# Side-chain substitutions in a nanobody against a Bacteroides acyl carrier protein

A phenylalanine on a helix is the most distinctive residue of this site on the acyl carrier protein from Bacteroides. Leucine, isoleucine and methionine join it in a hydrophobic patch, bordered by polar side chains and a loop that carries an arginine. The binder is a nanobody with three variable loops, CDR1, CDR2 and CDR3. Every structure and effect on binding here is computed by a prediction model, not measured.

Target sequence: MERTEVLSKIQEILADAIDNEDLVLSETSSPSSVDDWDSLVHFNMIMELQSEYGVRFGTAEIQGWCCVGDIITSIIAKV

Starting nanobody: QVQLQESGGGLVQAGGSLRLSCAASGTIISIDPVGWYRQAPGKERELVAGILGEDVTAYADSVKGRFTISRDNAKNTVYLQMNSLKPEDTAVYYCAVRARVPGSPREFRLYWGQGTQVTVSS

The predicted pose of the binder on its target:
Amino acid sequence: MERTEVLSKIQEILADAIDNEDLVLSETSSPSSVDDWDSLVHFNMIMELQSEYGVRFGTAEIQGWCCVGDIITSIIAKV
Amino acid sequence: QVQLQESGGGLVQAGGSLRLSCAASGTIISIDPVGWYRQAPGKERELVAGILGEDVTAYADSVKGRFTISRDNAKNTVYLQMNSLKPEDTAVYYCAVRARVPGSPREFRLYWGQGTQVTVSS
Repeated sequence: MERTEVLSKIQEILADAIDNEDLVLSETSSPSSVDDWDSLVHFNMIMELQSEYGVRFGTAEIQGWCCVGDIITSIIAKV
Repeated sequence: QVQLQESGGGLVQAGGSLRLSCAASGTIISIDPVGWYRQAPGKERELVAGILGEDVTAYADSVKGRFTISRDNAKNTVYLQMNSLKPEDTAVYYCAVRARVPGSPREFRLYWGQGTQVTVSS
């Protein structure tokens, strides 16, 4: 599974959740660097990613994410 | 079979409080995201609060400072404490969990309760 494929999926989910079709993410993107990426958007993203990849994230794992790159790494490690 | 049972709704005057409960069976909700949603007449269902684990919580701006989501793992139950209620909070409140389908180790599904009516009179 390619990191760019996972990045694209995260971008799609967030773009829809924040209603911003022009959103472009990088692996360094984070809730602090992306407008409107609030706690509800983050919660929704987690639910959608768990469904998309058939995975479950642990609480400590989620709290340790600093950026999109960490999310990608978490997904790849579980699939 | 995953089942969610909401309780605690009712009629209350503005400024009052209610505590909603969502008891789950057929799954362990301490490890899966649980959300409280509401749907007012003529409106789309909206997420108002979410919890994952004990300390990852999220709230809509419209309820921050008034609503508190919490979990009792011994009872497999999630709560929504609603304080300082306003007529605008009138809605059917639903809990939902994104949990593993029993018998399908890689399949997750969003399970919904039946809903509980909250009516806030002015």

Numbering is sequential along each chain, not by an antibody scheme. At the start, binder Pro33 and Leu47 rest on that phenylalanine, target Phe43, while CDR3 reaches target Met47, Ser51 and the loop around Arg56. Each variant is made from, and compared with, the best design so far, called the incumbent.

## Val34→Leu

Binding-wise, the Val34→Leu variant is predicted to be impaired. Val34, in CDR1, only grazes target Phe43, yet with leucine the model finds no reliable placement for the nanobody. So slight a contact does not explain the loss, though the larger side chain may disturb the nanobody's own packing.

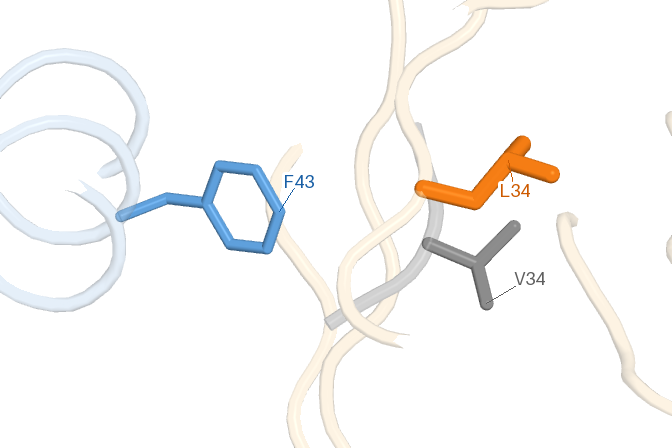
Val34→Leu beside target Phe43, with the old side chain in gray, the new one in orange and the target in blue. These views use one predicted model apiece and draw its polar contacts as dashes; the text counts only contacts that most of the models share.

## Gly35→Ala/Ile51→Tyr/Phe108→Arg

For Gly35→Ala/Ile51→Tyr/Phe108→Arg, the computed consequence for complex formation is a large loss. Binder Gly35 and Ile51 merely brush target Phe43, whereas Phe108 in CDR3 lies against target Gly54, Val55 and Arg56. The variant cannot be docked with confidence. Replacing an aromatic ring with a positive charge beside an arginine is a plausible cause, but the three substitutions cannot be separated.

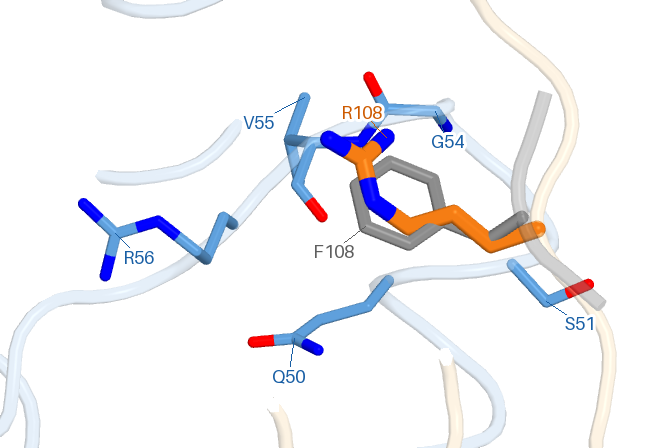
Phe108→Arg, laid onto the earlier design's pose, near target Gly54, Val55 and Arg56.

## Leu52→Ser/Thr57→His/Arg98→Ala

By the model's reckoning, Leu52→Ser/Thr57→His/Arg98→Ala is a much weaker binder than the incumbent. In CDR2, Leu52 rests on target Ile62 and Thr57 skims target Ser39. In CDR3, Arg98 lies along target Met47 and Ser51, hydrogen-bonding to the serine and to the methionine's backbone. No convincing complex emerges for the variant, perhaps because two loops give up contacts at once.

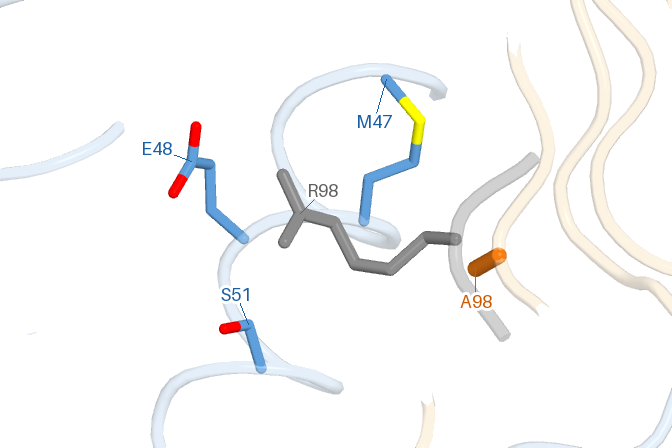
Arg98→Ala, superimposed on the earlier design's pose, with target Met47, Glu48 and Ser51.

## Gly35→Pro/Val56→Leu/Arg98→Asn

The bottom line on Gly35→Pro/Val56→Leu/Arg98→Asn is greatly improved predicted binding, and this variant becomes the incumbent. Where glycine offered almost nothing, Pro35 sets its ring against target Phe43 and Met47. In CDR2, Leu56 keeps valine's contact with target Gln63 and adds Thr59 and Ile62.

Asn98 gives up arginine's hydrogen bonds and touches the target only lightly. Binder Ile31 also leaves target Arg56, and binder Leu47 leaves target Phe43. Better coverage of the hydrophobic patch may outweigh these losses, but no single substitution can take the credit.

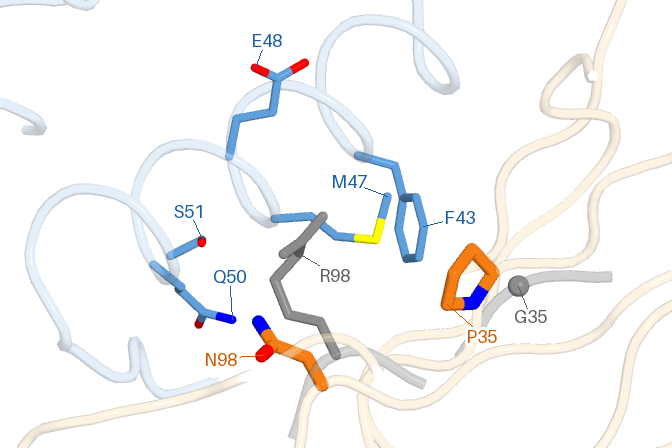
Arg98→Asn and Gly35→Pro with target Phe43, Met47, Gln50 and Ser51.

## Ser30→Gly/Pro35→Trp/Ile51→Leu

Modelling places Ser30→Gly/Pro35→Trp/Ile51→Leu far below the incumbent. Binder Ser30 has no consistent target contact and Ile51 hardly reaches target Phe43, but Pro35 sits directly on target Phe43 and Met47. The variant has no dependable binding orientation. Tryptophan may be too bulky for proline's space, although the other substitutions could contribute.

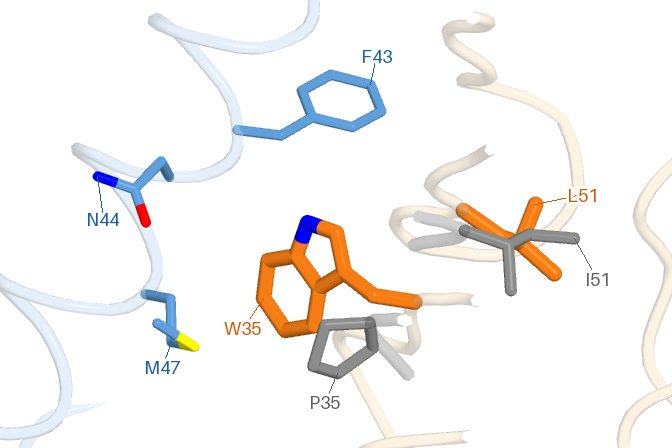
Pro35→Trp and Ile51→Leu with target Phe43, Asn44 and Met47.

## Ala58→Leu

In predicted binding, the Ala58→Leu variant is severely impaired. Ala58, in CDR2, nestles against target Ser39, Leu40 and Phe43, and leucine loses the Leu40 contact. Elsewhere, binder Asp32 gains a salt bridge to target Arg56, and binder Asn98 gains contacts with target Gln50 and the Val55 backbone. These distant changes suggest that extra bulk in a tight spot shifts the whole nanobody, at a cost the new contacts do not repay.

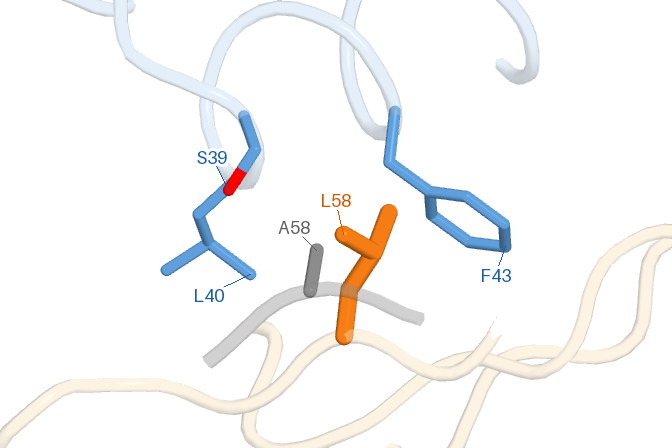
Ala58→Leu with target Ser39, Leu40 and Phe43.

## Val34→Ser

The expected consequence of Val34→Ser for complex formation is a loss. Both side chains make only glancing contact with target Phe43, so the interface offers no explanation. Since the larger leucine and the smaller, polar serine both fare worse, valine may be the better fit within the nanobody itself.

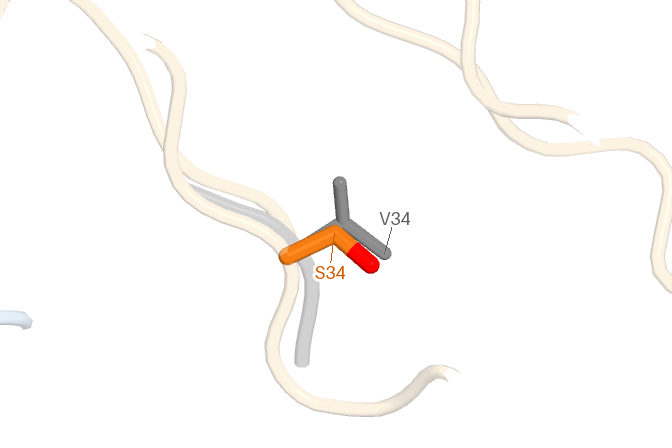
Val34→Ser, with no target residue near enough to be drawn.

## Leu56→Ala

As the model sees it, the Leu56→Ala variant binds about as well as the incumbent, which stays in place. Alanine gives up leucine's contacts with target Thr59 and Ile62 and scarcely meets Gln63. Meanwhile, framework Leu47 of the binder settles onto target Phe43 and Asn44, and binder Phe108 leaves target Gly54. Either the Leu56 contacts contribute little or the new packing compensates.

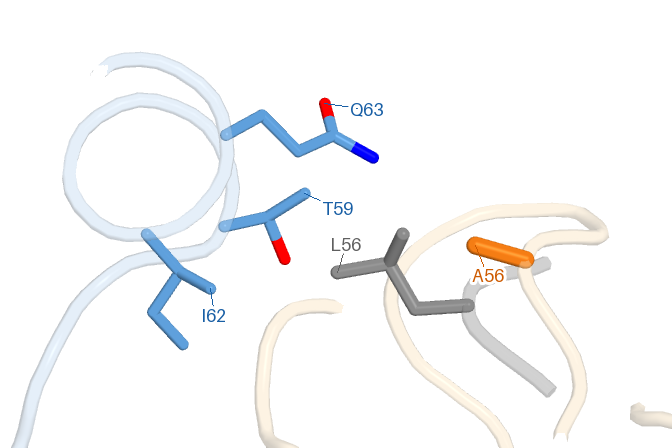
Leu56→Ala with target Thr59, Ile62 and Gln63.

## Pro33→Arg

The verdict on Pro33→Arg is much poorer predicted binding. This CDR1 proline covers target Phe43 and Met47. Arginine instead hydrogen-bonds to target Gln50 and the Phe57 backbone and lies against target Arg56, bringing two positive charges together. Repulsion and lost hydrophobic contact probably outweigh the new bonds, even with a salt bridge forming between binder Asp32 and target Arg56.

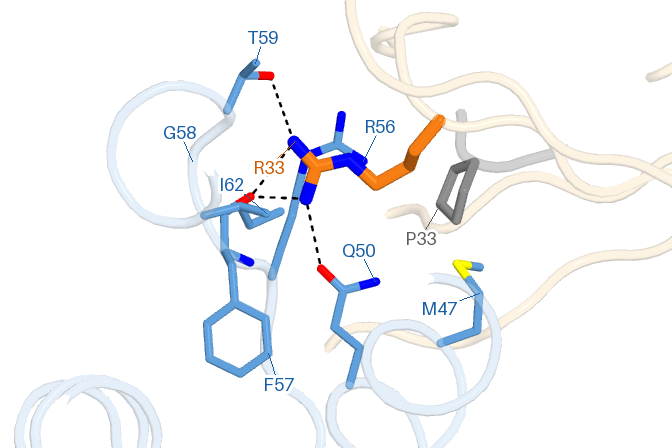
Pro33→Arg with target residues including Met47, Gln50, Arg56 and Phe57.

## Gly50→Phe

The prediction puts Gly50→Phe above the incumbent, and the substitution is carried forward. Glycine at this CDR2 position hardly meets target Phe43, whereas phenylalanine presses against Phe43, Asn44 and Met47. The ring appears to fill vacant space over the hydrophobic patch, where aromatic and methionine side chains make good partners.

The surrounding contacts adjust. Binder Pro33 trades target Phe43 for Arg56, binder Asp32 forms a salt bridge with that arginine, and binder Leu52 gains target Ile46. Binder Asp61 also moves away from the like charge of target Asp38.

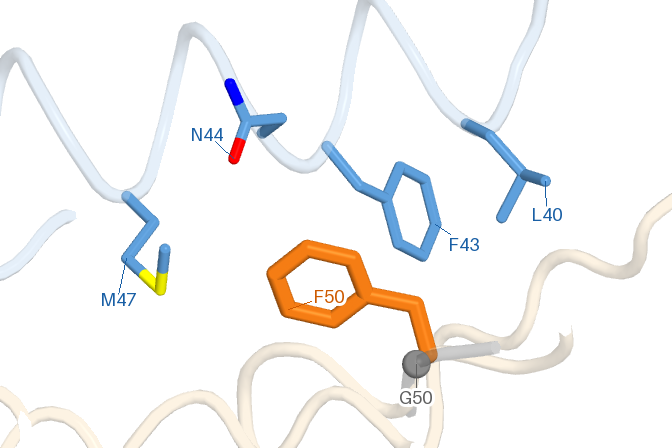
Gly50→Phe with target Leu40, Phe43, Asn44 and Met47.

## Leu110→Glu

Binding of the Leu110→Glu variant is predicted to be badly impaired. Leu110, in CDR3, leans on target Met47, and glutamate keeps only a trace of that contact. A carboxylate is costly to strip of water, so it probably suits this nonpolar spot poorly. Binder Pro33 and Asn98 also each lose an interaction with target Arg56, and binder Phe50 loses target Asn44.

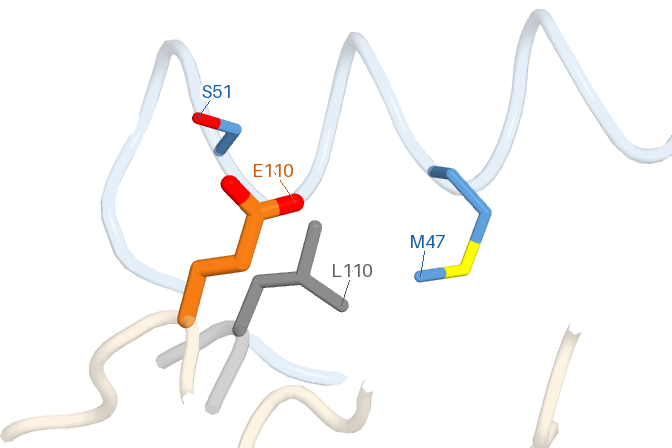
Leu110→Glu, with the old binder laid onto the new pose, near target Met47 and Ser51.

## Phe108→Trp

For complex formation, Phe108→Trp brings a large computed loss. In the incumbent, Phe108 spans target Gln50, Ser51, Gly54, Val55 and Arg56, where helix gives way to loop. With tryptophan, the model cannot settle on a bound arrangement. Aromatic character alone seems insufficient, and the niche may be sized for a single ring.

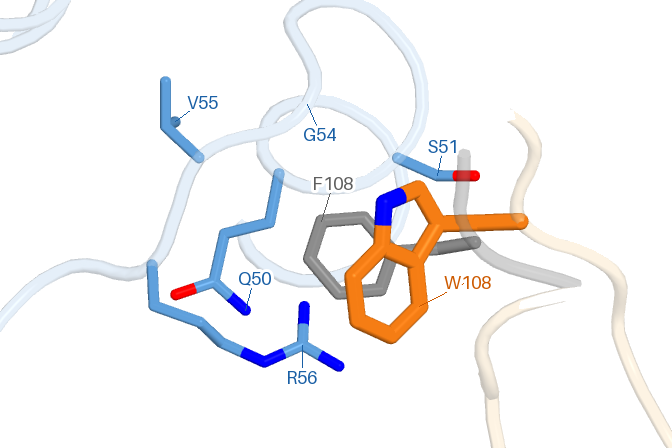
Phe108→Trp, overlaid on the earlier design's pose, with target Gln50, Ser51, Gly54, Val55 and Arg56.

## Ile31→Glu

The model reckons the Ile31→Glu variant a stronger binder, making it the new incumbent. Ile31, in CDR1, is by now back against target Arg56. Glutamate makes no lasting target contact, and binder Phe108 loses target Gln50, so the contacts do not explain the gain. Longer-range attraction to the arginine is one possibility.

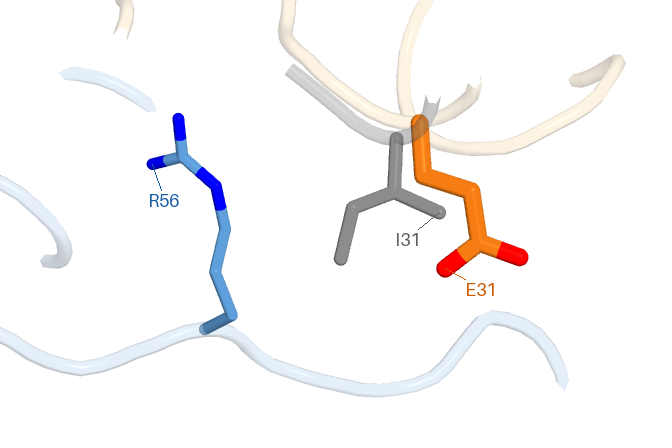
Ile31→Glu with target Arg56.

## Tyr59→Leu

The upshot of Tyr59→Leu is that predicted binding is essentially unaffected, and tyrosine is retained. Either residue at this CDR2 position just brushes target Leu40. The aromatic ring and its hydroxyl therefore seem to add little to the interface.

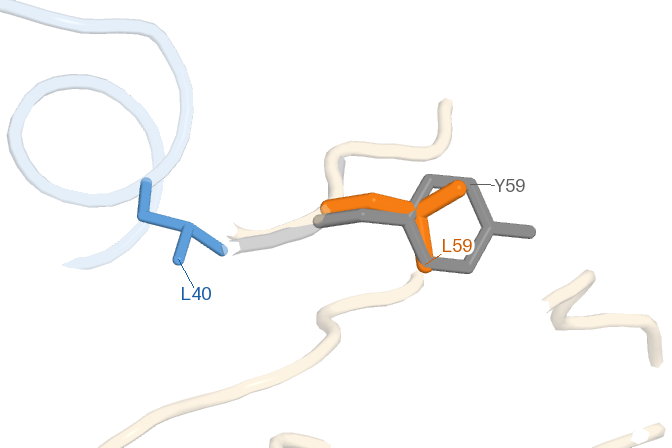
Tyr59→Leu with target Leu40.

## Asn98→Trp

Modelled against the target, Asn98→Trp falls far below the incumbent. Asn98 is now well engaged, resting on target Met47 and hydrogen-bonding to target Ser51 and Arg56. Tryptophan contacts Met47 and Ser51 but makes none of those bonds. Binder Pro33 also loses target Met47 and Arg56, and binder Phe50 loses target Asn44, which suggests that the large ring pushes neighbouring contacts apart.

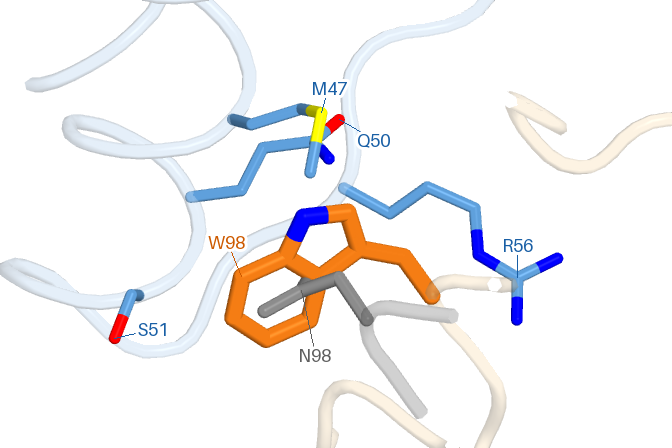
Asn98→Trp with target Met47, Gln50, Ser51 and Arg56.

## Asp55→Glu

Binding-wise, the Asp55→Glu variant is expected to be about unchanged, and it is not carried forward. Neither side chain at this CDR2 position holds a steady contact with the target. Adding one methylene while keeping the charge presumably alters little that the target encounters.

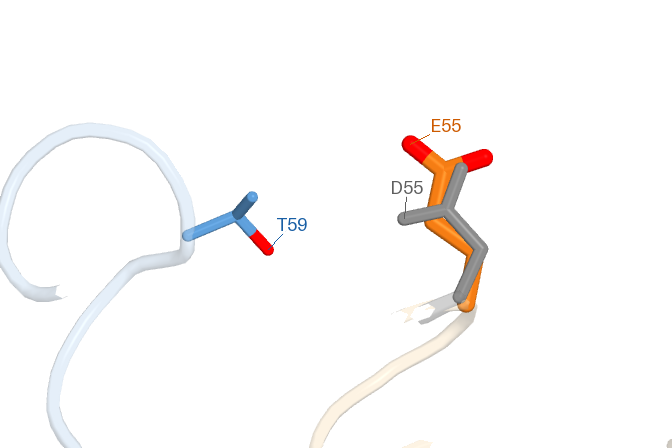
Asp55→Glu with target Thr59.

## Asp32→Phe/Pro35→Gly/Ala58→Val

The predicted effect of Asp32→Phe/Pro35→Gly/Ala58→Val on complex formation is a heavy loss. The substitutions remove the salt bridge to target Arg56, take the proline ring off target Met47, and add bulk against target Ser39, Leu40 and Phe43. No trustworthy bound structure results. Each change could do harm, and their shares are unknown.

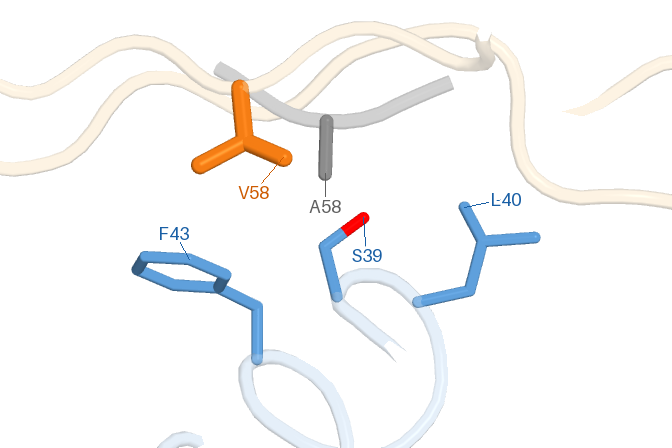
Ala58→Val with target Ser39, Leu40 and Phe43.

## Asp32→Leu

By the model's estimate, the Asp32→Leu variant is a far weaker binder than the incumbent. Leucine in CDR1 still lies against target Arg56 but cannot form aspartate's salt bridge. Binder Pro33, Phe50 and Leu52 lose target Arg56, Asn44 and Ile46 respectively, although Leu52 gains target Thr59 and binder Asn98 gains target Gln50. Because aspartate and leucine have similar shapes, the charge is probably what matters.

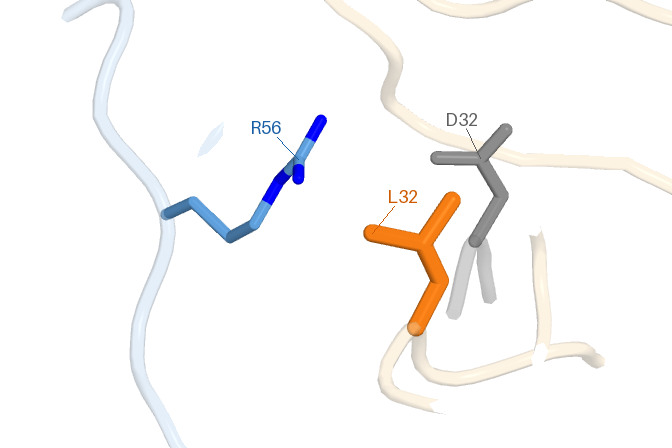
Asp32→Leu with target Arg56.

## The final design

The best design overall carries Ile31→Glu/Gly35→Pro/Gly50→Phe/Val56→Leu/Arg98→Asn. It is predicted to bind far better than the starting nanobody, and its interface is modelled with confidence.

Final sequence: QVQLQESGGGLVQAGGSLRLSCAASGTIISEDPVPWYRQAPGKERELVAFILGEDLTAYADSVKGRFTISRDNAKNTVYLQMNSLKPEDTAVYYCAVNARVPGSPREFRLYWGQGTQVTVSS

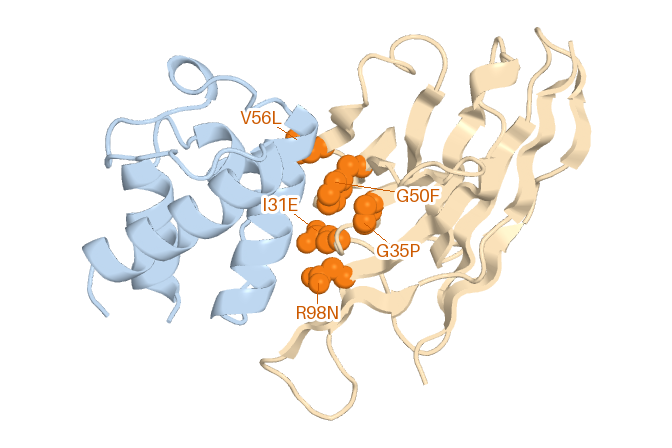
The whole final complex, with the target in pale blue, the binder in pale orange and the side chains that differ from the start as orange spheres.

## What this target wants from a binder

The predictions favor close nonpolar coverage of target Phe43 and Met47. Binder Phe50 spans both, while Pro33, Pro35 and Leu110 gather around the methionine, and Leu52 links the phenylalanine to target Ile46 and Ile62. Binder position 58 does best with a small side chain, alanine, against target Ser39 and Leu40.

At the polar border, they favor partners for target Arg56: a negative charge at binder position 32, a compact hydrogen-bonding asparagine at 98, and a phenylalanine at 108 lying along the loop. Glutamate is preferred to isoleucine at 31, and valine to leucine or serine at 34, though direct contacts explain neither preference. Positions 55, 56 and 59 tolerate the substitutions tried.

The predictions argue against extra bulk at binder positions 58, 98 and 108, against a charged residue at 33 or 110, and against removing the charge at 32. They favor large side chains where there appears to be room, as at position 50, and added polar bonds only where the hydrophobic fit is preserved.